# Substitutions in an antibody Fv against a sulfatase-modifying factor enzyme-like protein

The target was a sulfatase-modifying factor enzyme-like domain-containing protein from Bacteroidota.

Target sequence: MLPFNHFKIWVGVALTGLLYMGCSSKETLEVVTVKQFGHFVAETNYITDAERFGWSFVQQDILNFTIEEGVSWRIPYGDQTADDNMPVTQVSYNDALAYCKWSGTKLPSYEDYWLFTANDTRNININSEGIQVFTVANIIGNVWDITTSENSKGEIRLAGGSYLCSKNTCDGSNPTRKLFVDKTTGNSNIGFSILKN

Starting Fv, with the heavy chain (HC) and light chain (LC) each numbered sequentially: VH: QVQLVQSGAEVKKPGSSVKVSCKASGYPFSYFGISWVRQAPGQGLEYLGIINNDSGETNYNEKFKGRVTITADKSTSTAYMELSSLRSEDTAVYYCARDLNKNPYRHQRLNVWGQGTMVTVSS VL: DVVMTQSPLSLPVTLGQPASISCRSSQSLLDSKGINHLYWFQQRPGQSPRRLIYEATKRSSGVPDRFSGSGSGTDFTLKISRVEAEDVGVYYCMQSREFPATFGQGTKLEIK

The two are predicted to dock like this:
């Protein structure tokens, strides 16, 4: 027969330990918007890899991309200025790191991305013409998210898929999906999220 | 930075062949094309052809079809142009240029050029 | 092949003054999407060509804003608002609307 007082003492220590762990600061994952990135550029005069090169990728559909001149985070497709409230795109891993150093934040690992998005769901808004549109509220399946995770070639793993993905192509909700890009690659459907305390 | 470095000058006899190399650096070679352009001494520019660096597909100016062969090696980021059955009229500086459109059939966009390779054909 | 005709072929200019070069194509360079497939190159003495203008009006990265392109269809113009000593060289227009790409004869710009 276990002493009830002794059992209460051990359970209390275990509960106290759990409560202390639960009271620690929680990190949140937040998509970086065009407005936020624009503030960084305005303060620092930062030049992205796409701007230095004078070209970048534009994703035309799930299978096809083009190389376009004069595209940037402000004009990601080369024709229209990006809306301030949308995810910033046409940014590389190097650009995302520069933002994080300036803002005092950090990029997630691939594992952290899925940890912090465990309760997020893919939600794709479709306009009156049937064309998919971005929303900032969607982390999974909005734009590909740059992570810190590398393969053996030093390429950066992307997470979550983009609005172009479906279950039969690049299923953005599948955490086993493997897609890598070099550290200087931007694309019209690649952005990043930051970990904040 | 982006750079196209070509092989050195060549002196050739009529009827022989020349193969000029063009080594690319500073960008992902296989996403682009390489076009070749020549310039005879004191003359203007003349387009030879293009290769898609990824697929190896080519297209040639009909004037040179049958004499020009363009190839690319993705593993070394190097393109080659070979011109056969050389004539004195083939004496020129030969340039490679990065083409932002690797599709060999439309809308070439030559944005970075190599330093040129002088090929002299004399008897 | 599309024939490209430049005018003038020789262009002596006083330093600091404007220069203008005309390029005409034997057929329209305007595609169904409204893009003109016309390009301008500069070749300084002893150097390879450098692209200045793409799609008739757009400056390439690193090209000074004193260079501008205009025109559509068959008639195009390159302008230099204030000629500098470094602008000496030969200027070529090129079309790529139709394969093969073809060049104008060149315009030699000199400081007089």
């Amino acid at each position: 027969m276990l002493p009830f007082n002794h059992f209460k003492i051990w359970v209390g220590v275990a509960l106290t330990g759990l409560l202390y762990m639960g009271c620690s600061s929680k990190e949140t994952l937040e998509v970086v918007t065009v407005k936020q990135f624009g503030h960084f550029v305005a303060e620092t005069n930062y030049i992205t890899d796409a701007e230095r090169f004078g070209w970048s990728f534009v994703q035309q559909d799930i299978l096809n991309f083009t190389i376009e001149e004069g595209v940037s985070w402000r004009i990601p497709y080369g024709d229209q200025t990006a809306d301030d409230n949308m995810p910033v795109t046409q940014v590389s891993y190097n650009d995302a790191l520069a933002y994080c150093k300036w803002s005092g934040t950090k990029l997630p690992s691939y594992e952290d991305y899925w940890l912090f998005t465990a309760n997020d769901t893919r939600n794709i808004n479709i306009n009156s013409e049937g064309i998919q549109v971005f929303t900032v509220a969607n982390i999974i399946g909005n734009v590909w998210d740059i992570t810190t995770s590398e393969n053996s070639k030093g390429e950066i793993r992307l997470a979550g898929g983009s609005y172009l993905c479906s279950k039969n192509t690049c299923d953005g909700s599948n955490p086993t999906r493997k897609l890598f890009v070099d550290k200087t690659t931007g694309n019209s459907n690649i952005g990043f999220s930051i970990l904040k305390n | 930075q982006v750079q196209l470095v070509q092989s050195g000058a060549e002196v050739k006899k009529p009827g022989s062949s020349v193969k000029v190399s063009c080594k690319a650096s500073g960008y992902p070679f296989s996403y682009f094309g390489i076009s070749w352009v020549r310039q005879a001494p004191g003359q203007g520019l003349e387009y030879l052809g293009i290769i898609n660096n990824d697929s190896g597909e080519t297209n040639y100016n009909e004037k040179f079809k049958g004499r020009v062969t363009i190839t690319a090696d993705k593993s070394t980021s190097t393109a080659y142009m070979e011109l056969s059955s050389l004539r004195s009229e083939d004496t020129a500086v030969y340039y490679c240029a990065r083409d932002l459109n690797k599709n060999p059939y439309r809308h070439q966009r030559l944005n970075v050029w190599g330093q040129g390779t002088m090929v002299t054909v004399s008897s | 092949d599309v024939v490209m005709t430049q005018s003038p072929l020789s262009l002596p200019v006083t330093l600091g003054q404007p220069a203008s070069i005309s390029c005409r194509s034997s057929q329209s360079l305007l595609d169904s999407k409204g893009i003109n497939h016309l390009y301008w190159f500069q070749q300084r003495p002893g150097q390879s060509p450098r692209r200045l203008i793409y799609e008739a009006t757009k400056r390439s990265s690193g090209v000074p804003d004193r260079f501008s392109g205009s025109g559509s269809g068959t008639d195009f113009t390159l302008k230099i608002s204030r000629v500098e000593a470094e602008d000496v060289g030969v200027y070529y227009c090129m079309q790529s609307r139709e394969f093969p790409a073809t060049f104008g004869q060149g315009t030699k710009l000199e400081i007089k």

Every structure and binding outcome here is a prediction, with no experimental measurement behind it.

## CDR-H3 and target residues I67 to E69

The substitution HC N103K put a longer, positively charged side chain at a CDR-H3 position where asparagine had no consistent contact with the target. The variant was built from the starting design, which served as the current lead, and was predicted to be neither the stronger nor the weaker binder. The lysine found no lasting partner either, which probably explained the indifference. HC N103 was retained.

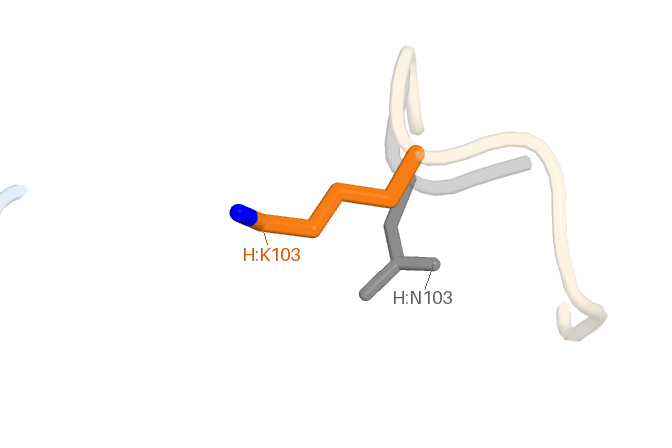
HC N103K, with the old side chain in gray and the new one in orange; target residues, blue in close-ups, are too distant to appear here. Dashes in these pictures mark polar contacts in a single prediction; the description keeps to bonds found in a majority of the models.

HC R109L replaced a CDR-H3 arginine that formed a hydrogen bond to the backbone of target I67. Versus the current lead, the variant was predicted to bind worse, and it could not be placed reliably on the target. A leucine side chain cannot donate a hydrogen bond, so the likely cost was the link to the target strand. The arginine stayed.

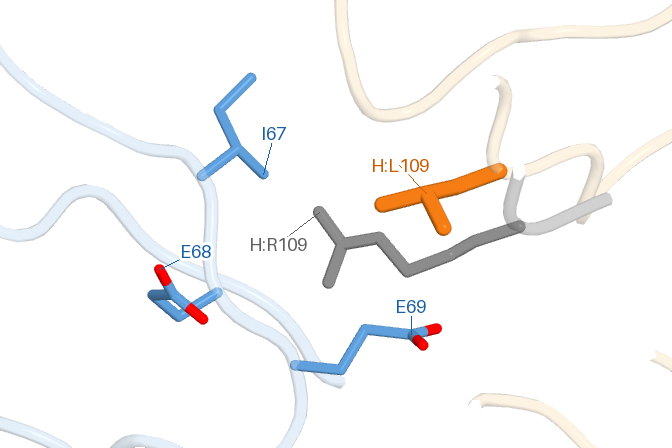
HC R109L beside target I67, E68 and E69.

HC L100W introduced a bulky indole ring where a CDR-H3 leucine rested against target E69. Taken on its own, the substitution appeared to disfavor binding in the models and was dropped. No dependable binding arrangement emerged, so the tryptophan's contacts were unknown. A plausible reading was that the ring needed more room than this site offered.

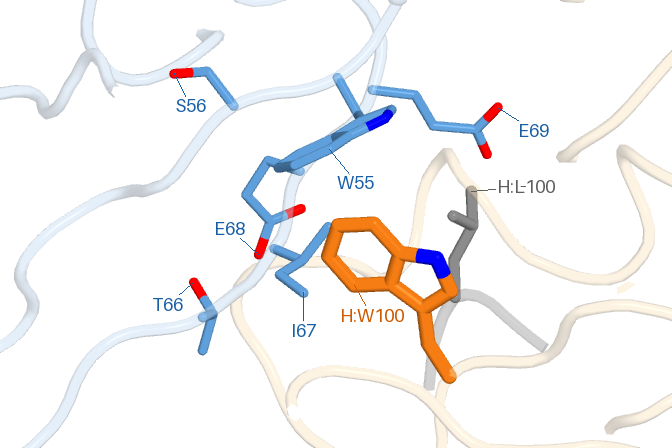
HC L100W laid onto the earlier design's pose, with target W55, S56, T66, I67, E68 and E69.

## CDR-H1 and CDR-H3 around target W55, F57 and E69

In CDR-H1, HC P28L exchanged a proline that lay against target W55 for leucine. By prediction, this likely made the Fv a looser binder than the current lead, and its position on the target became uncertain. Proline restricts the backbone and offers a compact ring that sits well on aromatic faces. Leucine, although also nonpolar, may have supplied neither the loop shape nor the fit, and the proline was kept.

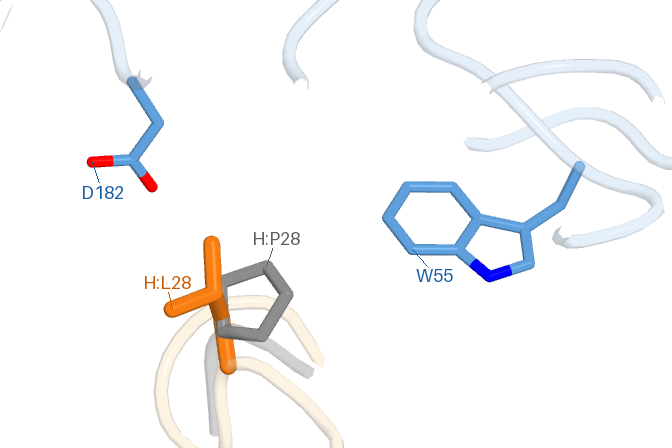
HC P28L near target W55 and D182.

HC L100R placed a positive charge at the CDR-H3 position where leucine touched target E69. Built from the current lead, this variant was computed to be the weaker binder and was set aside. Arginine can pair with glutamate, but there was no trustworthy complex to support such a pairing. The framework residue LC R51 already formed a salt bridge with target E69, so another cation may have added little while disturbing the packing.

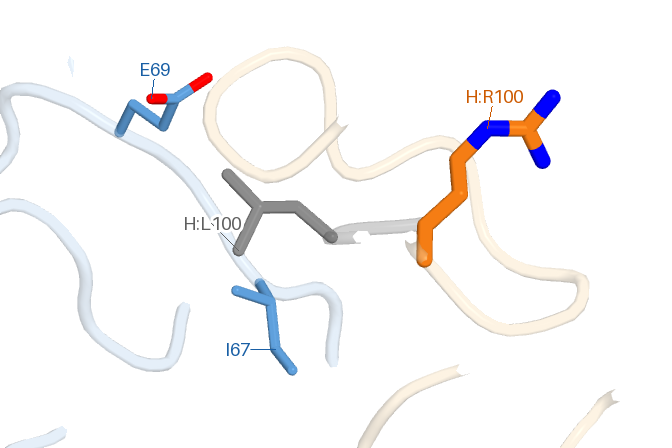
HC L100R superimposed on the earlier design's pose, with target I67 and E69.

HC F32S put a small, polar serine in place of a CDR-H1 phenylalanine that contacted target W55 and I67. Compared with the current lead, the variant bound worse in the calculations and was not adopted. Its docking geometry was unresolved. Serine was probably too short and too polar to cover the nonpolar surface of these target side chains.

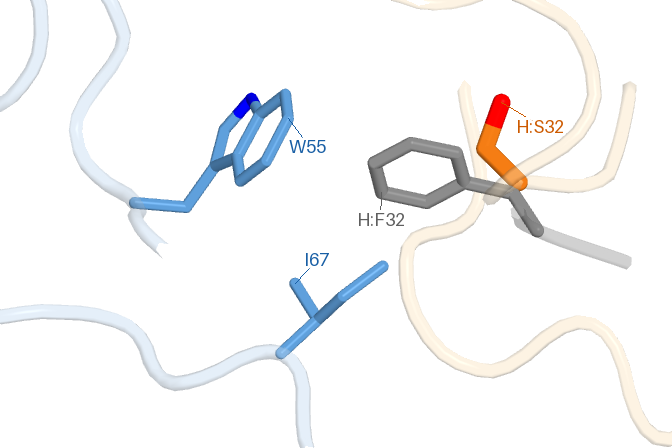
HC F32S with target W55 and I67.

Next door, HC Y31H changed a tyrosine that leaned on target F57 to histidine. In isolation, the substitution was predicted to disfavor binding, so the tyrosine remained. The models gave no clear placement for the variant. Histidine kept an aromatic ring, but a smaller and more polar one, which may have lacked the reach and surface to engage target F57.

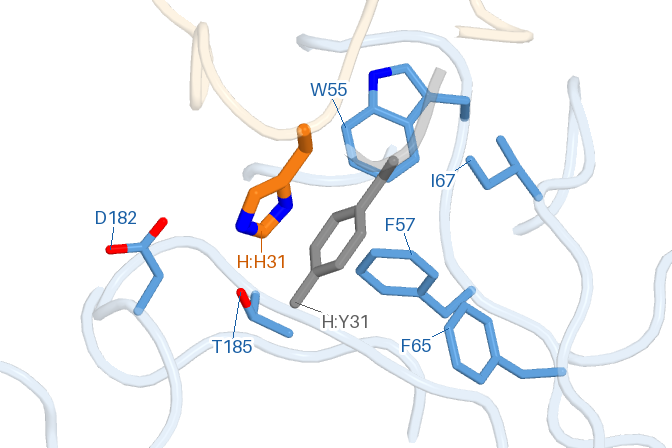
HC Y31H among target W55, F57, F65, I67, D182 and T185.

HC L100K replaced the CDR-H3 leucine next to target E69 with a flexible, positively charged lysine. This was expected to make the Fv a looser binder than the current lead, and no convincing complex was obtained. Tryptophan, arginine and lysine differ in chemistry, but all extend farther than leucine. Together they suggested that the site preferred a compact nonpolar side chain, and leucine held its place.

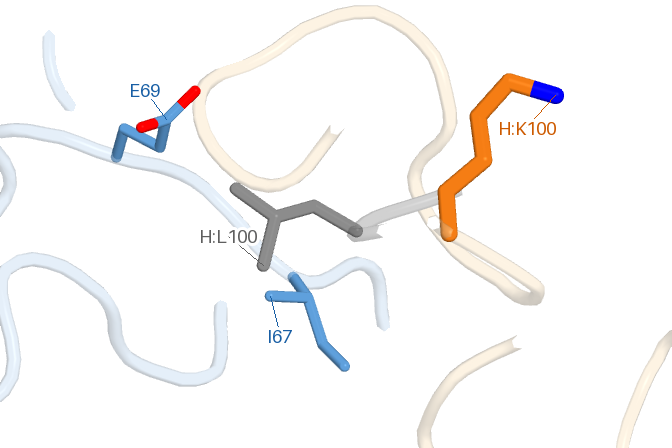
HC L100K overlaid on the earlier design's pose, next to target I67 and E69.

HC Y31M swapped the CDR-H1 tyrosine that met target F57 for methionine. Made from the current lead, the variant was modelled as the weaker binder and was discarded. Its orientation was too uncertain to assign contacts. Since neither histidine nor methionine stood in for tyrosine, the position seemed to need more than a small ring or a flexible nonpolar chain, perhaps tyrosine's broader ring, its hydroxyl, or both.

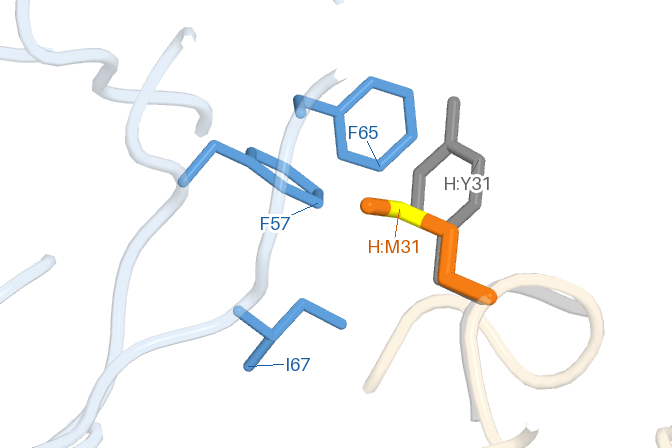
HC Y31M laid onto the earlier design's pose, with target F57, F65 and I67.

HC N111Y enlarged a residue near the end of CDR-H3, where asparagine only grazed target E69. Versus the current lead, predicted binding was worse, and the asparagine was kept. The variant had no well-defined binding mode. A light contact need not mean spare room, and the tyrosine may have crowded the interface or the base of its own loop.

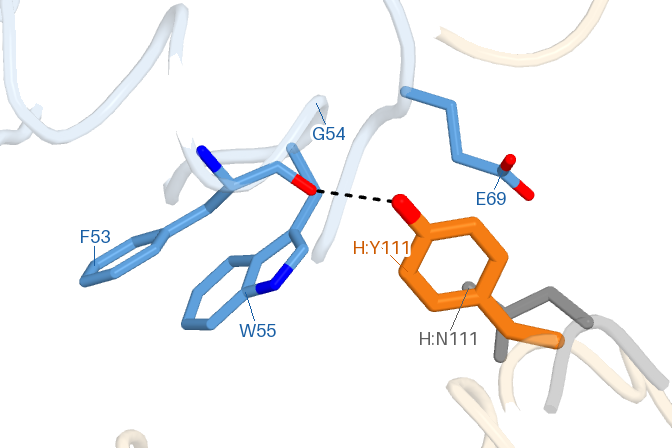
HC N111Y with target F53, G54, W55 and E69.

At the other end of CDR-H3, HC R98K substituted lysine for an arginine that made only glancing contact with target W55. Taken alone, the change appeared to weaken computed binding and was not retained. The Fv could no longer be positioned with confidence, and so faint an original contact did not explain the loss. Because the charge was conserved, arginine's flat, hydrogen-bonding guanidinium group may have been what mattered, possibly as a support for the loop.

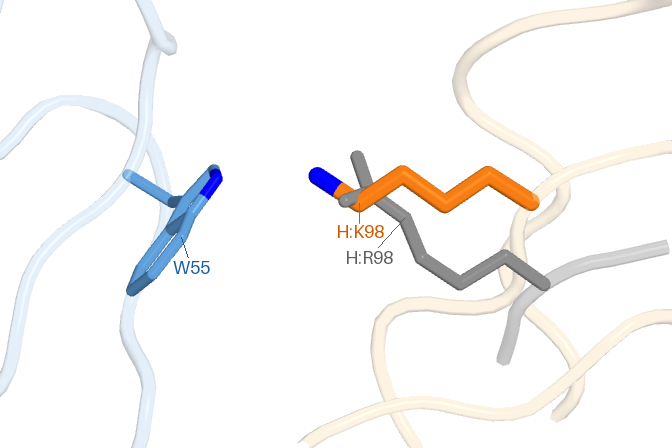
HC R98K beside target W55.

## Loop positions outside the contact surface

HC S30K introduced lysine at a CDR-H1 serine that had no persistent contact with the target. The prediction was that this likely made the Fv a tighter binder, and the variant became the current lead.

The lysine did not settle against the target either, but HC L100 in CDR-H3 gained packing against target I67. A small shift in how the Fv sat, or a longer-range attraction to the acidic residues of this site, could have contributed. The contacts established neither explanation.

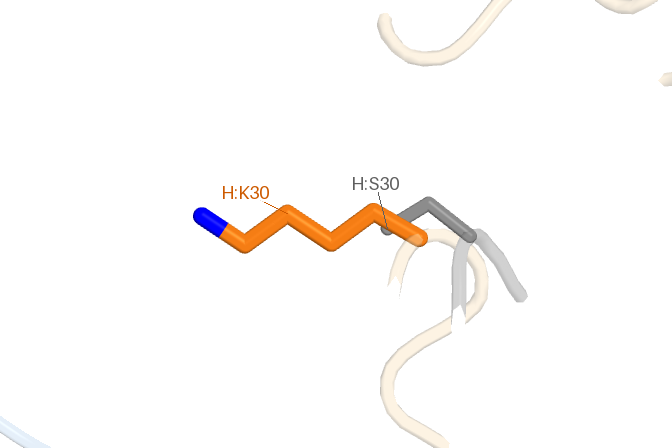
HC S30K, with no target residue near enough to be drawn.

HC R106G removed the side chain of a CDR-H3 arginine that lacked any regular partner on the target. The variant was built from the current lead and was predicted to be the stronger binder. It took over as the lead, carrying both HC S30K and HC R106G.

The glycine made no stable target contact, so direct interactions did not account for the gain. Glycine permits backbone angles that other residues disfavor, and it may have let CDR-H3 adopt a more suitable shape.

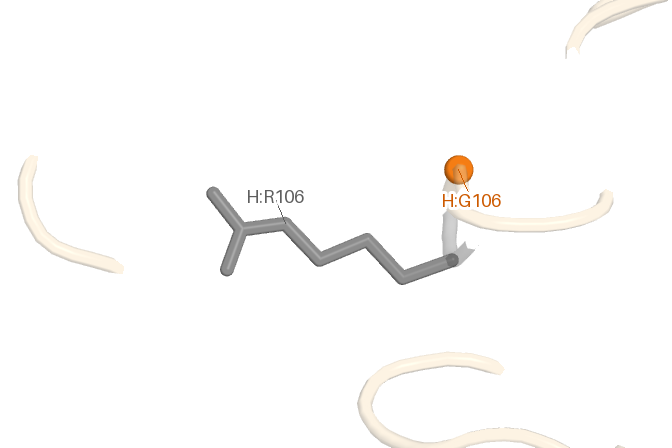
HC R106G, with no target residue within drawing distance.

## The loop bases facing target W55, I67 and E69

HC N111Y was then made alongside HC S30K and HC R106G, again replacing the asparagine that brushed target E69. Versus the current lead, the variant was predicted to bind far worse and was rejected. Once more, no reliable complex was modelled. A loss in both backgrounds pointed to a local problem, most plausibly the bulk of tyrosine at the base of CDR-H3.

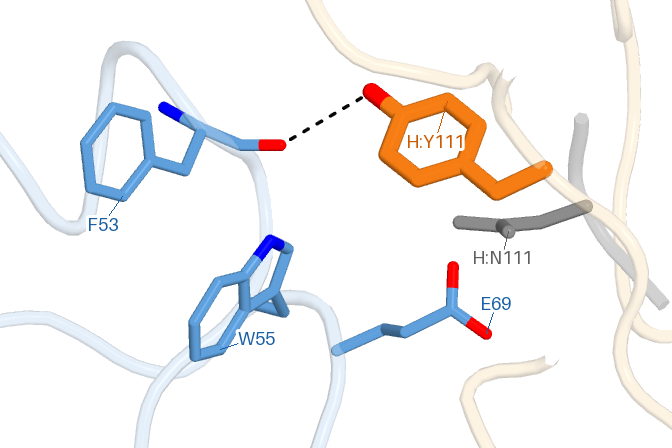
HC N111Y near target F53, W55 and E69.

HC F32L replaced the CDR-H1 phenylalanine lying against target W55 and I67 with a smaller, branched nonpolar residue. As a single change to the current lead, it appeared to favor predicted binding by a large margin and was carried forward.

Leucine kept the contacts with target W55 and I67, while HC V2, Y27 and P28 all gained packing against target F53. Some contacts of the previous lead disappeared: HC Y31 left target F65, HC L100 left target I67, and HC R109 lost a salt bridge with target E68. The smaller side chain may have allowed the Fv to settle toward the helix bearing target F53, a gain that seemed to outweigh those losses. Read with HC F32S, the result suggested that this position needed nonpolar bulk of intermediate size, with no requirement for a ring.

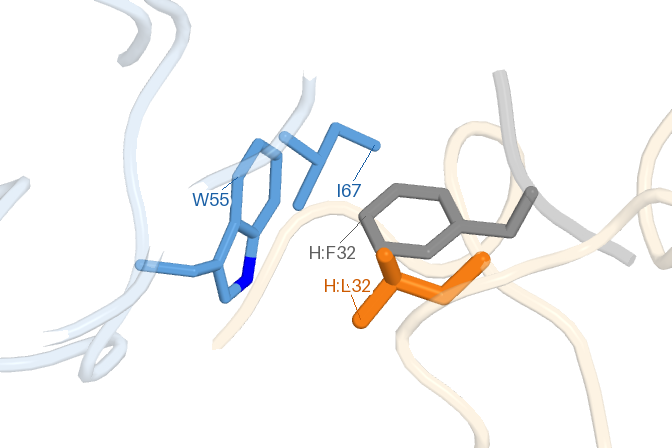
HC F32L with target W55 and I67.

## The whole interface

The best design overall combined HC S30K, F32L and R106G. It was predicted to bind far better than the starting Fv, and its interface was modelled with confidence.

Final sequence: VH: QVQLVQSGAEVKKPGSSVKVSCKASGYPFKYLGISWVRQAPGQGLEYLGIINNDSGETNYNEKFKGRVTITADKSTSTAYMELSSLRSEDTAVYYCARDLNKNPYGHQRLNVWGQGTMVTVSS VL: DVVMTQSPLSLPVTLGQPASISCRSSQSLLDSKGINHLYWFQQRPGQSPRRLIYEATKRSSGVPDRFSGSGSGTDFTLKISRVEAEDVGVYYCMQSREFPATFGQGTKLEIK

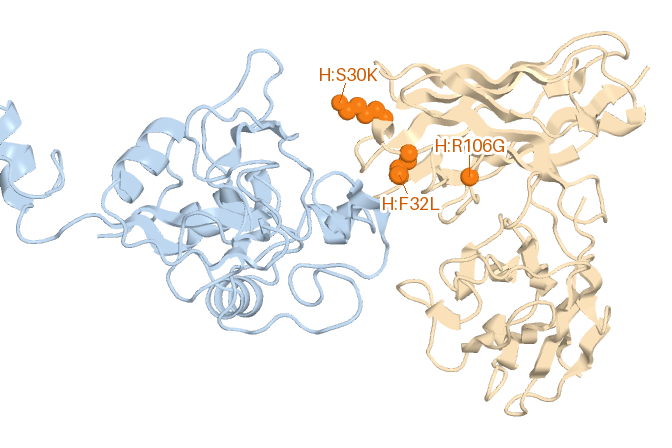
The whole final complex, with the target in pale blue, the binder in pale orange and the side chains that differ from the start as orange spheres.

The predictions favored a binder that covered the target's aromatic and nonpolar surface with CDR-H1 and its neighbors. HC V2, Y27 and P28 lay against target F53, and the proline also met target W55. HC Y31 contacted target W55, F57, D182 and T185 and formed a hydrogen bond to that aspartate, while HC L32 spanned target W55 and I67. Among the residues compared, the preferences were for rigid proline at HC 28, tyrosine at HC 31 and medium-sized, nonpolar leucine at HC 32.

CDR-H3 and the light chain completed the modelled interface. Arginine was favored at HC 98 and HC 109, which formed hydrogen bonds to the backbone of target F53 and I67, respectively. Leucine suited HC 100, against target W55 and E69. That glutamate also received a salt bridge from LC R51 and packing from LC Y54, although neither was varied. Away from direct contact, lysine at HC 30 and glycine at HC 106 were favored for less certain reasons.

The predictions argued against longer or bulkier residues at HC 100, even with a charge complementary to target E69, and against tyrosine at HC 111 or serine at HC 32. They also favored leaving HC P28, Y31, R98 and R109 in place, since even the conservative exchange of arginine for lysine at HC 98 weakened computed binding.